Talk notes: a nanobody against ribosome-binding factor A

The surface our nanobody covers has two parts. One is a loop that presents an aspartate and an exposed phenylalanine; the other is a helix face lined with serine and glutamate. They belong to ribosome-binding factor A from Oscillospiraceae, a member of a bacterial protein family that helps mature the small ribosomal subunit. Nobody has measured binding for any design here: structures and outcomes alike are computed predictions.

The target sequence, possibly one domain of the protein: MASTKIERLNEDIKRELISIVSQMKDPRLDCFLTIMRVETAPDLTNAKVHISVLEGDQACEDAIKALKKGQGFIRGELSKRLHIKRSPEFTFVKDEGAAYAQKINEILRNINKNDN
The starting nanobody, numbered straight along the chain: QVQLQESGGGLVQPGGSLRLSCAASGLTFSDASTGWFRQAPGKEREFVAMIYLSGGRIDYADSVKGRFTISRDNGKNTVYLQMDSLKPEDTAVYYCAARYIVRRGGTRRYIEYSWGQGTQVTVSS

A model of the two together, with the target as the first chain:
């Protein structure tokens, strides 16, 4: 798959993951979680998903455990929504470089949303 | 559109108390996870307390456990933060925040976050 197709796939996966996570009932996912980016391997077998949780590092690790436990559900839903034969296996990781950027973006997004 | 408005901030001496309030329009707090974050000058915004929708779970940051109490009055659609035994390190802007589910594009559901504008709490001798 060409690099442009991988980037489009990453965006599609990110969008669908946001929706899929909203359907999951694990209380560890009830937090201020952001999916920062998705990096899918060129052979489509694996994808790394970078997440950030504003409550802090422990809440982020707990959310990662919940996402890992729910991988079967996530992959099944993703295959259906993207009409692909097999979803990549996901590795959920804390977004190390973007924790600061997420906080800045949320401040800016909150200001824009609250520009009332 | 969801709007959150904090009130109750101010200047207090160490050991004093304040009660913060957060009122919402466009959102019913019993349908959301709602709580408080704070940001001191030159520091990152940090978690203070939350009433989570899932299981009615209430969490506090370790630094405020035993001193702060979060509560919700569904009849007034208001979330409170009672802050007792205040310390200079509690000085910050306190933000009300909510996490809730919305529908976009038909049947798709999305998680959204809303923030208030903040209220200043200053603890100084």
């Amino acid at each position: 798959m060409a690099s442009t197709k991988i980037e489009r796939l990453n965006e599609d996966i990110k969008r669908e993951l946001i929706s899929i996570v909203s359907q999951m009932k694990d209380p560890r996912l009830d937090c201020f979680l952001t999916i920062m980016r998705v990096e899918t391997a060129p052979d489509l077998t694996n994808a790394k998903v970078h997440i950030s949780v504003l409550e802090g590092d422990q809440a982020c690790e707990d959310a990662i455990k919940a996402l890992k436990k729910g991988q079967g559900f996530i992959r099944g839903e993703l295959s259906k929504r993207l009409h692909i034969k097999r979803s990549p296996e996901f590795t959920f990781v804390k977004d190390e470089g973007a924790a600061y950027a997420q906080k800045i973006n949320e401040i800016l997004r909150n200001i824009n949303k609250n520009d009332n | 559109q969801v709007q959150l408005q904090e009130s109750g901030g101010g200047l207090v001496q160490p050991g004093g108390s304040l009660r913060l309030s957060c009122a919402a329009s466009g959102l019913t707090f019993s349908d959301a996870s709602t709580g408080w974050f704070r940001q001191a000058p030159g520091k990152e915004r940090e978690f203070v307390a939350m009433i989570y929708l899932s299981g009615g779970r209430i969490d506090y940051a370790d630094s405020v456990k035993g001193r702060f109490t979060i509560s919700r009055d569904n009849g007034k659609n208001t979330v409170y933060l009672q802050m007792d035994s205040l310390k200079p390190e509690d000085t910050a802007v306190y933000y009300c925040a909510a996490r809730y589910i919305v529908r976009r594009g038909g049947t798709r559901r999305y998680i959204e976050y809303s923030w208030g504008q903040g209220t200043q709490v200053t603890v100084s001798s």

In the starting model, the binder's Arg99 reaches the target's loop, forming a salt bridge with Asp30 and packing on Phe32. Binder residues Ser33, Ser54 and Arg57 also hold the Asp30 region, while the tip of CDR3, the longest binding loop, meets the helix around Ser22. Each design below changes the best one so far, which I call the parent.

We begin at that tip with Ile111Ser. In the parent, Ile111 packs on the target's Ser22. The mutation brings a large predicted loss, and the model no longer settles on a trustworthy pose. Serine is smaller and more polar, so the likely cost is lost nonpolar packing. The parent stands.

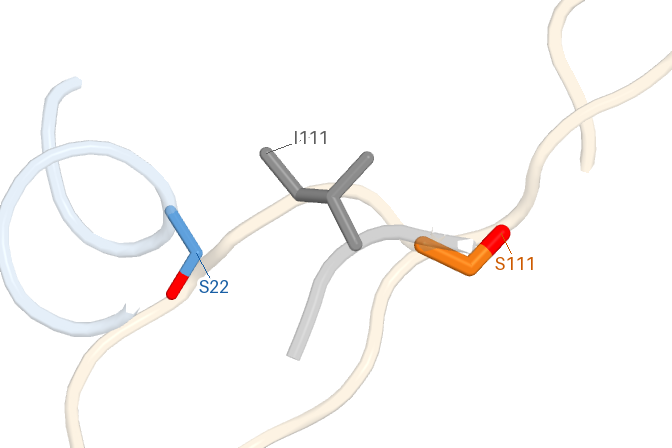
Ile111Ser on the binder, with the old side chain gray, the new one orange and the target's Ser22 blue. Throughout, dashed lines are the polar contacts of just the one model drawn; the description keeps to bonds found in a majority of the models.

Next comes Arg99Val, also in CDR3. Arg99 bridges to Asp30, packs on Asp30, Cys31 and Phe32, and hydrogen-bonds to the backbone of Leu29 and Cys31. The design is far inferior by the score, again without a reliable pose. Valine has neither the charge nor the hydrogen-bonding groups to replace arginine, which probably explains the drop. We keep the parent.

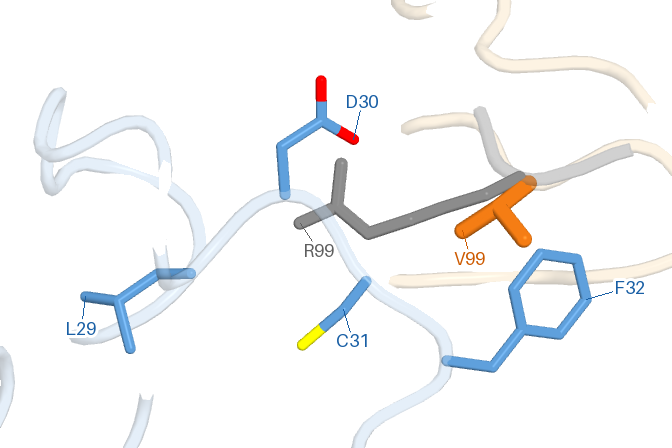
Arg99Val on the binder, near Leu29, Asp30, Cys31 and Phe32 of the target.

Now three mutations together: Ala32Ser, Arg99Lys and Arg108Pro. Ala32, in CDR1, has no steady target contact; Arg99 has the contacts just described; Arg108, in CDR3, bridges to the target's Glu16 but sits close to Arg81, which has the same charge. The combination is computed to be strongly unfavorable, and its pose can't be trusted. Lysine keeps the charge at 99 but has fewer hydrogen-bonding groups, a possible factor, though the three changes can't be separated. The parent is unchanged.

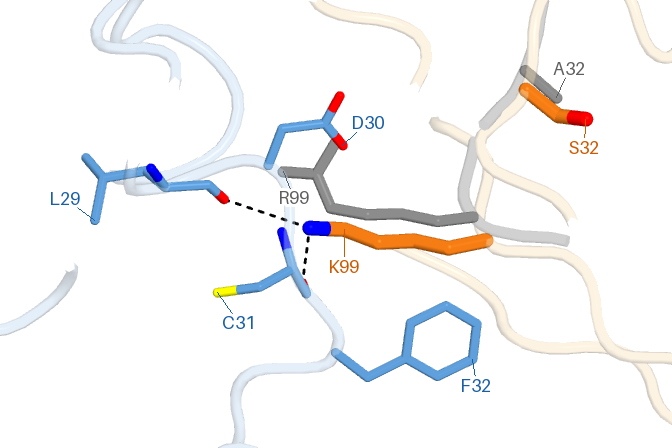
Arg99Lys and Ala32Ser on the binder, with the target's Leu29, Asp30, Cys31 and Phe32.

Leu53Met moves us to CDR2. Leu53 touches the target through its own backbone, which hydrogen-bonds to Asp30. One flexible nonpolar side chain replaces another, yet the predicted loss is large and the binding pose becomes uncertain. The contacts don't explain why, and the parent remains.

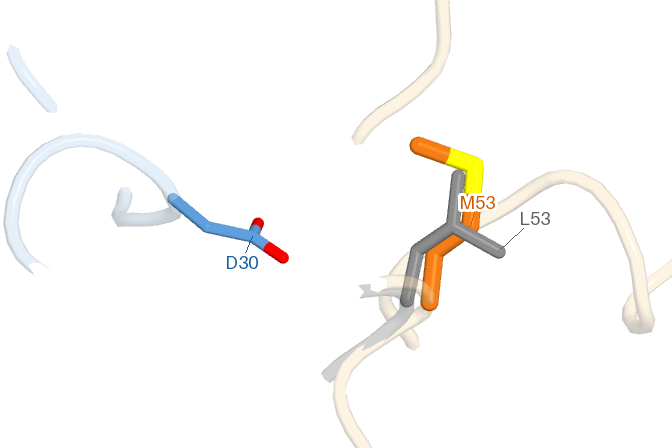
Leu53Met on the binder, beside the target's Asp30.

Back in CDR3, we try Tyr113His. Tyr113 packs on Phe32, and its side chain hydrogen-bonds to the backbone of Cys31 and Leu33. This time there is a predicted gain, so His113 enters the parent. The hydrogen bonds disappear, but the packing on Phe32 stays, the pose shifts, and Ile111 now also packs on the target's Val21. Perhaps the smaller aromatic ring allows a better overall fit.

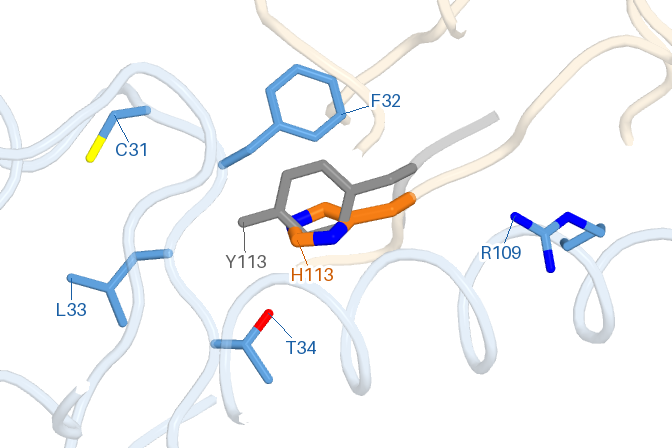
Tyr113His on the binder, with Cys31, Phe32, Leu33, Thr34 and Arg109 of the target.

The next design combines Leu53Lys, Arg108Pro and the reversal His113Tyr. In the parent, Leu53 has its backbone bond to Asp30, Arg108 its bridge to Glu16, and His113 its packing on Phe32. By the score, the triple mutant is far inferior, with no dependable pose. Proline's rigidity might disturb the loop, but the blame can't be divided. Nothing carries forward.

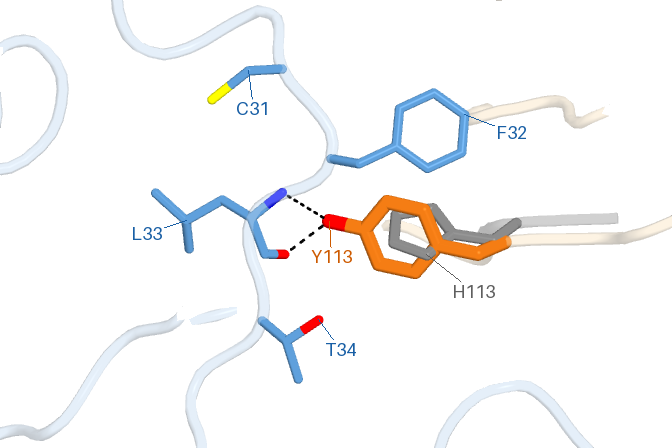
His113Tyr on the binder, with the target's Cys31, Phe32, Leu33 and Thr34.

What about a longer, charged side chain at the same place, His113Arg? The histidine it replaces packs on Phe32. The result is a predicted loss, though a smaller one than most so far. Arg113 keeps that packing and adds hydrogen bonds to the backbone of Leu33 and to Thr34. However, the pose shifts, and contacts with Ser19 and Val21 on the helix are lost. The larger side chain may gain at one end by giving up fit at the other. His113 stays.

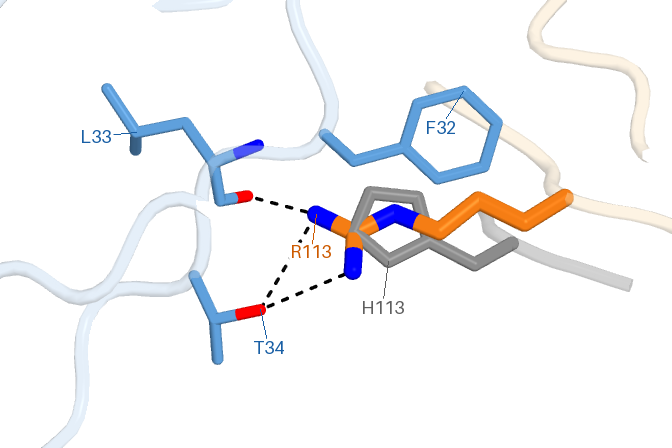
His113Arg on the binder, with Phe32, Leu33 and Thr34 of the target.

In CDR1, Ser33 hydrogen-bonds to the target's Asp30, and we test Ser33Asp. The change is computed to be highly unfavorable, with no pose to rely on. Two negative charges would now face each other, and repulsion is the simplest explanation. The parent holds.

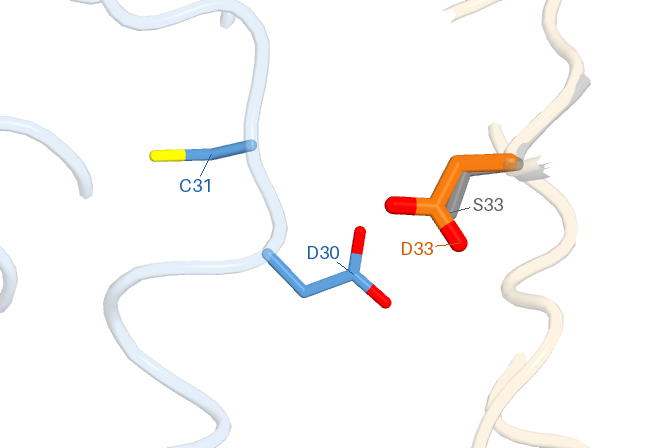
Ser33Asp on the binder, near the target's Asp30 and Cys31.

Another triple follows: Ser33Tyr, Ala98Leu and Arg108His. Ser33 bonds to Asp30, Ala98 only grazes Phe32, and Arg108 bridges to Glu16. We see a large predicted loss and an unreliable pose. Tyrosine and leucine both add bulk, which may crowd the interface, but this design can't say which mutation matters. The parent is kept.

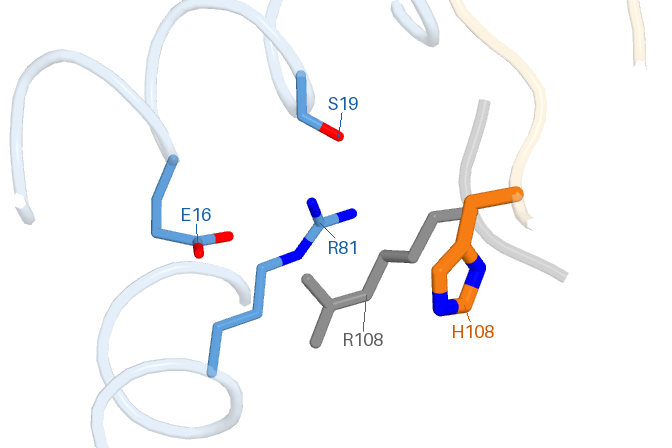
Arg108His on the binder, with Glu16, Ser19 and Arg81 of the target.

Arg109Thr comes next. Arg109 meets the helix through its backbone, which hydrogen-bonds to Ser19 and Ser22. The mutant is superior by the score and becomes the new parent. Thr109 retains both backbone bonds and adds a side-chain hydrogen bond to Ser22. A short hydroxyl side chain seems to suit this serine-lined surface better than a long charged one.

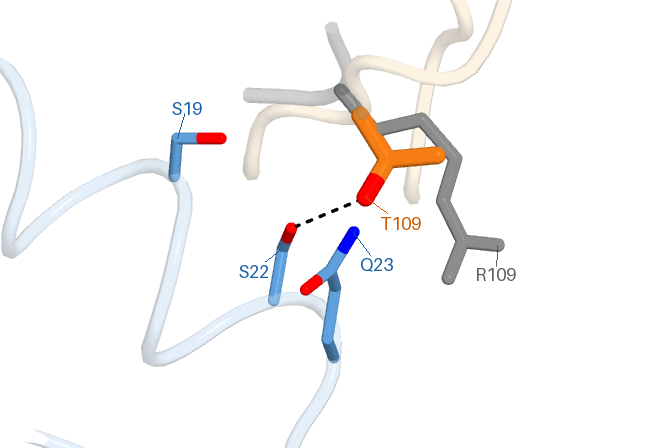
Arg109Thr on the binder, with the target's Ser19, Ser22 and Gln23.

Three more mutations arrive together: Ala98Gln, Thr109His and Ile111His. Ala98 lightly touches Phe32, Thr109 has its bonds to Ser19 and Ser22, and Ile111 packs on Val21 and Ser22. The set scores far below the parent, and its pose is unclear. Replacing isoleucine with a more polar ring may weaken the nonpolar contact, but the effects remain entangled. The parent goes on unaltered.

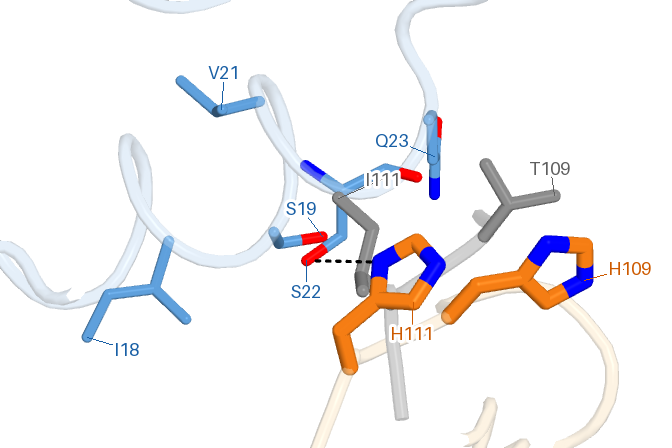
Thr109His and Ile111His on the binder, with Ile18, Ser19, Val21, Ser22 and Gln23 of the target.

Consider Ser33Arg, Tyr110Thr and His113Leu. Ser33 bonds to Asp30, Tyr110 packs on Ser19, and His113 packs on Phe32. Arginine would bring a charge opposite to Asp30's, yet the combination gives a large predicted loss and no convincing pose. Losing two aromatic side chains may contribute, but no single mutation can be blamed. We return to the parent.

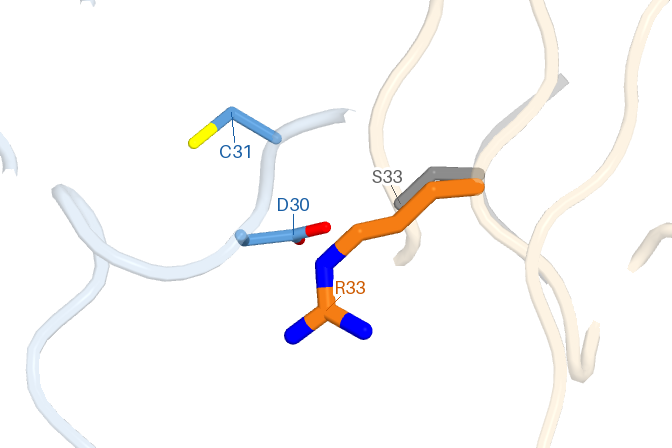
Ser33Arg on the binder, near the target's Asp30 and Cys31.

Arg108His now appears alone. Arg108 still bridges to Glu16 while lying close to Arg81. The score hardly moves, and the parent is retained. His108 makes only light contact with Glu16, Ser19 and Arg81. Perhaps the bridge was worth little because the nearby like charge offset it.

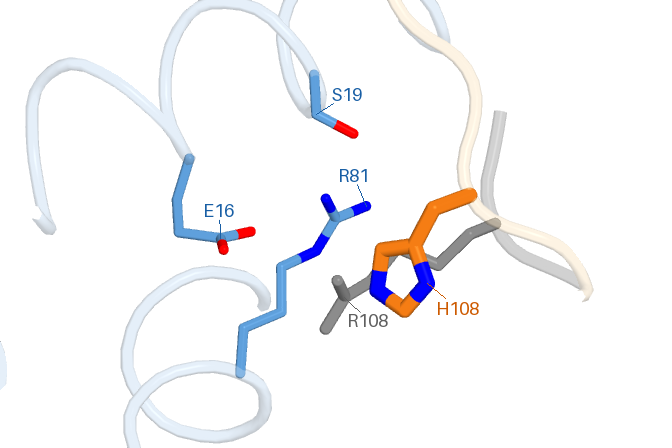
Arg108His on the binder, with Glu16, Ser19 and Arg81 of the target.

Ala98Tyr puts a large aromatic side chain where alanine just brushes Phe32. It is inferior by the score, and the parent stays. Tyr98 touches Phe32 no more firmly than alanine did, so the added size earns no clear contact; the contacts alone don't account for the loss.

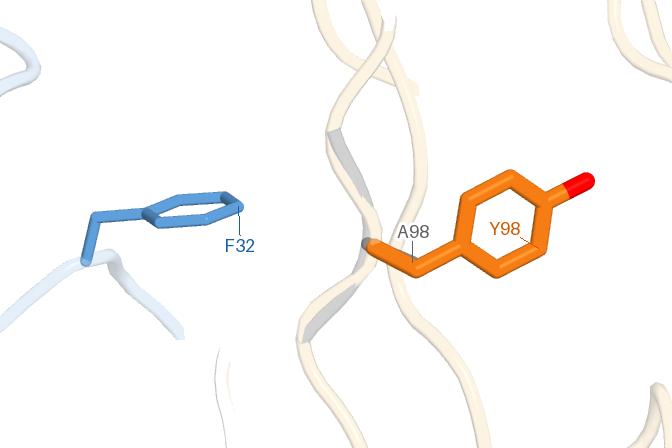
Ala98Tyr on the binder, beside the target's Phe32.

The following design joins Tyr52Asn, Arg99Asn and Ile111Met. Tyr52, in CDR2, packs on Asp30 and Glu55 and hydrogen-bonds to Glu55; Arg99 holds the Asp30 loop; Ile111 packs on Val21 and Ser22. Together they are computed to be very unfavorable, and the pose is lost. Asparagine can't supply arginine's positive charge, a plausible part of the problem. The parent survives.

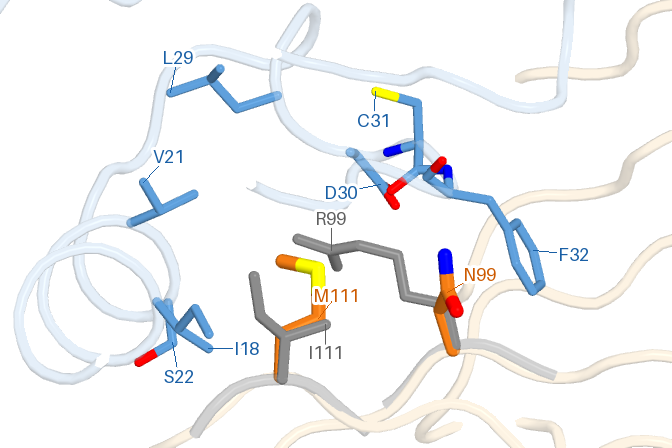
Arg99Asn and Ile111Met on the binder, with Ile18, Val21, Ser22, Leu29, Asp30, Cys31 and Phe32 of the target.

Then come Leu53Asn, Val102Ala and Arg108Tyr. Leu53 has its backbone bond to Asp30, Val102 has no steady target contact, and Arg108 has its bridge to Glu16. The trio yields a predicted gain and is carried forward. Asn53 keeps the backbone bond, Ala102 still makes no steady contact, and Tyr108 packs on Arg81, while Ile101 now packs on Ser22. An aromatic ring can sit well against a positive charge, which may help at 108, but the credit belongs to the three jointly.

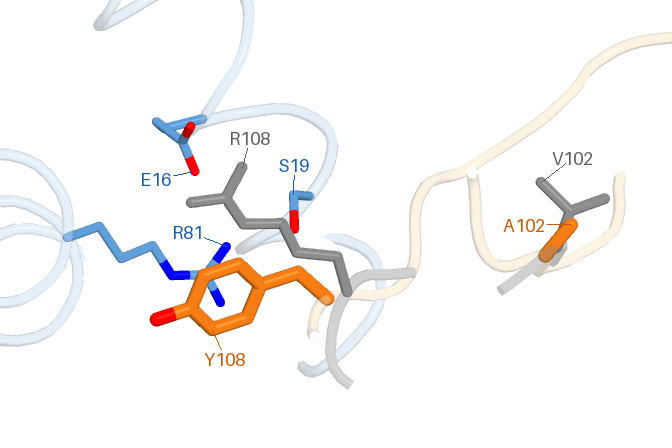
Arg108Tyr and Val102Ala on the binder, with the target's Glu16, Ser19 and Arg81.

That was the last design, and it is the best overall, with a large predicted gain over the start. It carries Leu53Asn, Val102Ala, Arg108Tyr, Arg109Thr and Tyr113His.

The final nanobody sequence: QVQLQESGGGLVQPGGSLRLSCAASGLTFSDASTGWFRQAPGKEREFVAMIYNSGGRIDYADSVKGRFTISRDNGKNTVYLQMDSLKPEDTAVYYCAARYIARRGGTYTYIEHSWGQGTQVTVSS

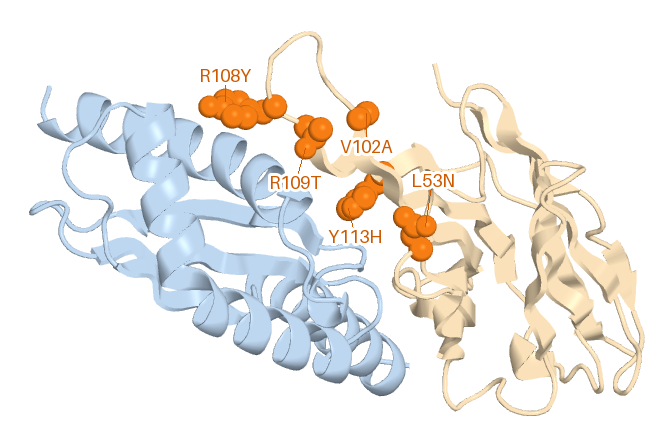
The whole final complex, with the target pale blue, the binder pale orange, and the side chains that differ from the start shown as orange spheres.

So what does this target want from a binder? The predictions favor arginine at binder position 99, where it serves Asp30 and Phe32 together; valine alone fails badly, and lysine and asparagine fail in company. At 111 they favor isoleucine against Val21 and Ser22: serine alone is a heavy loss, and histidine and methionine do no better within combinations. Position 33 is best left as a small, polar serine, and an acid facing Asp30 is to be avoided.

At 113, histidine beats both tyrosine and arginine, so an aromatic side chain of modest size looks right against Phe32. At 109, threonine suits the helix serines. Position 98 favors staying small, since tyrosine there costs something. Position 108 is more tolerant: histidine matches arginine, and tyrosine appears in the best design, though proline appears only in failed combinations. Position 53 is harder to read, because methionine fails alone while asparagine succeeds only alongside two other changes. The general lesson is to protect the Asp30 and Phe32 anchor, fit the helix with compact side chains, and not to count extra hydrogen bonds as progress if the rest of the interface slips.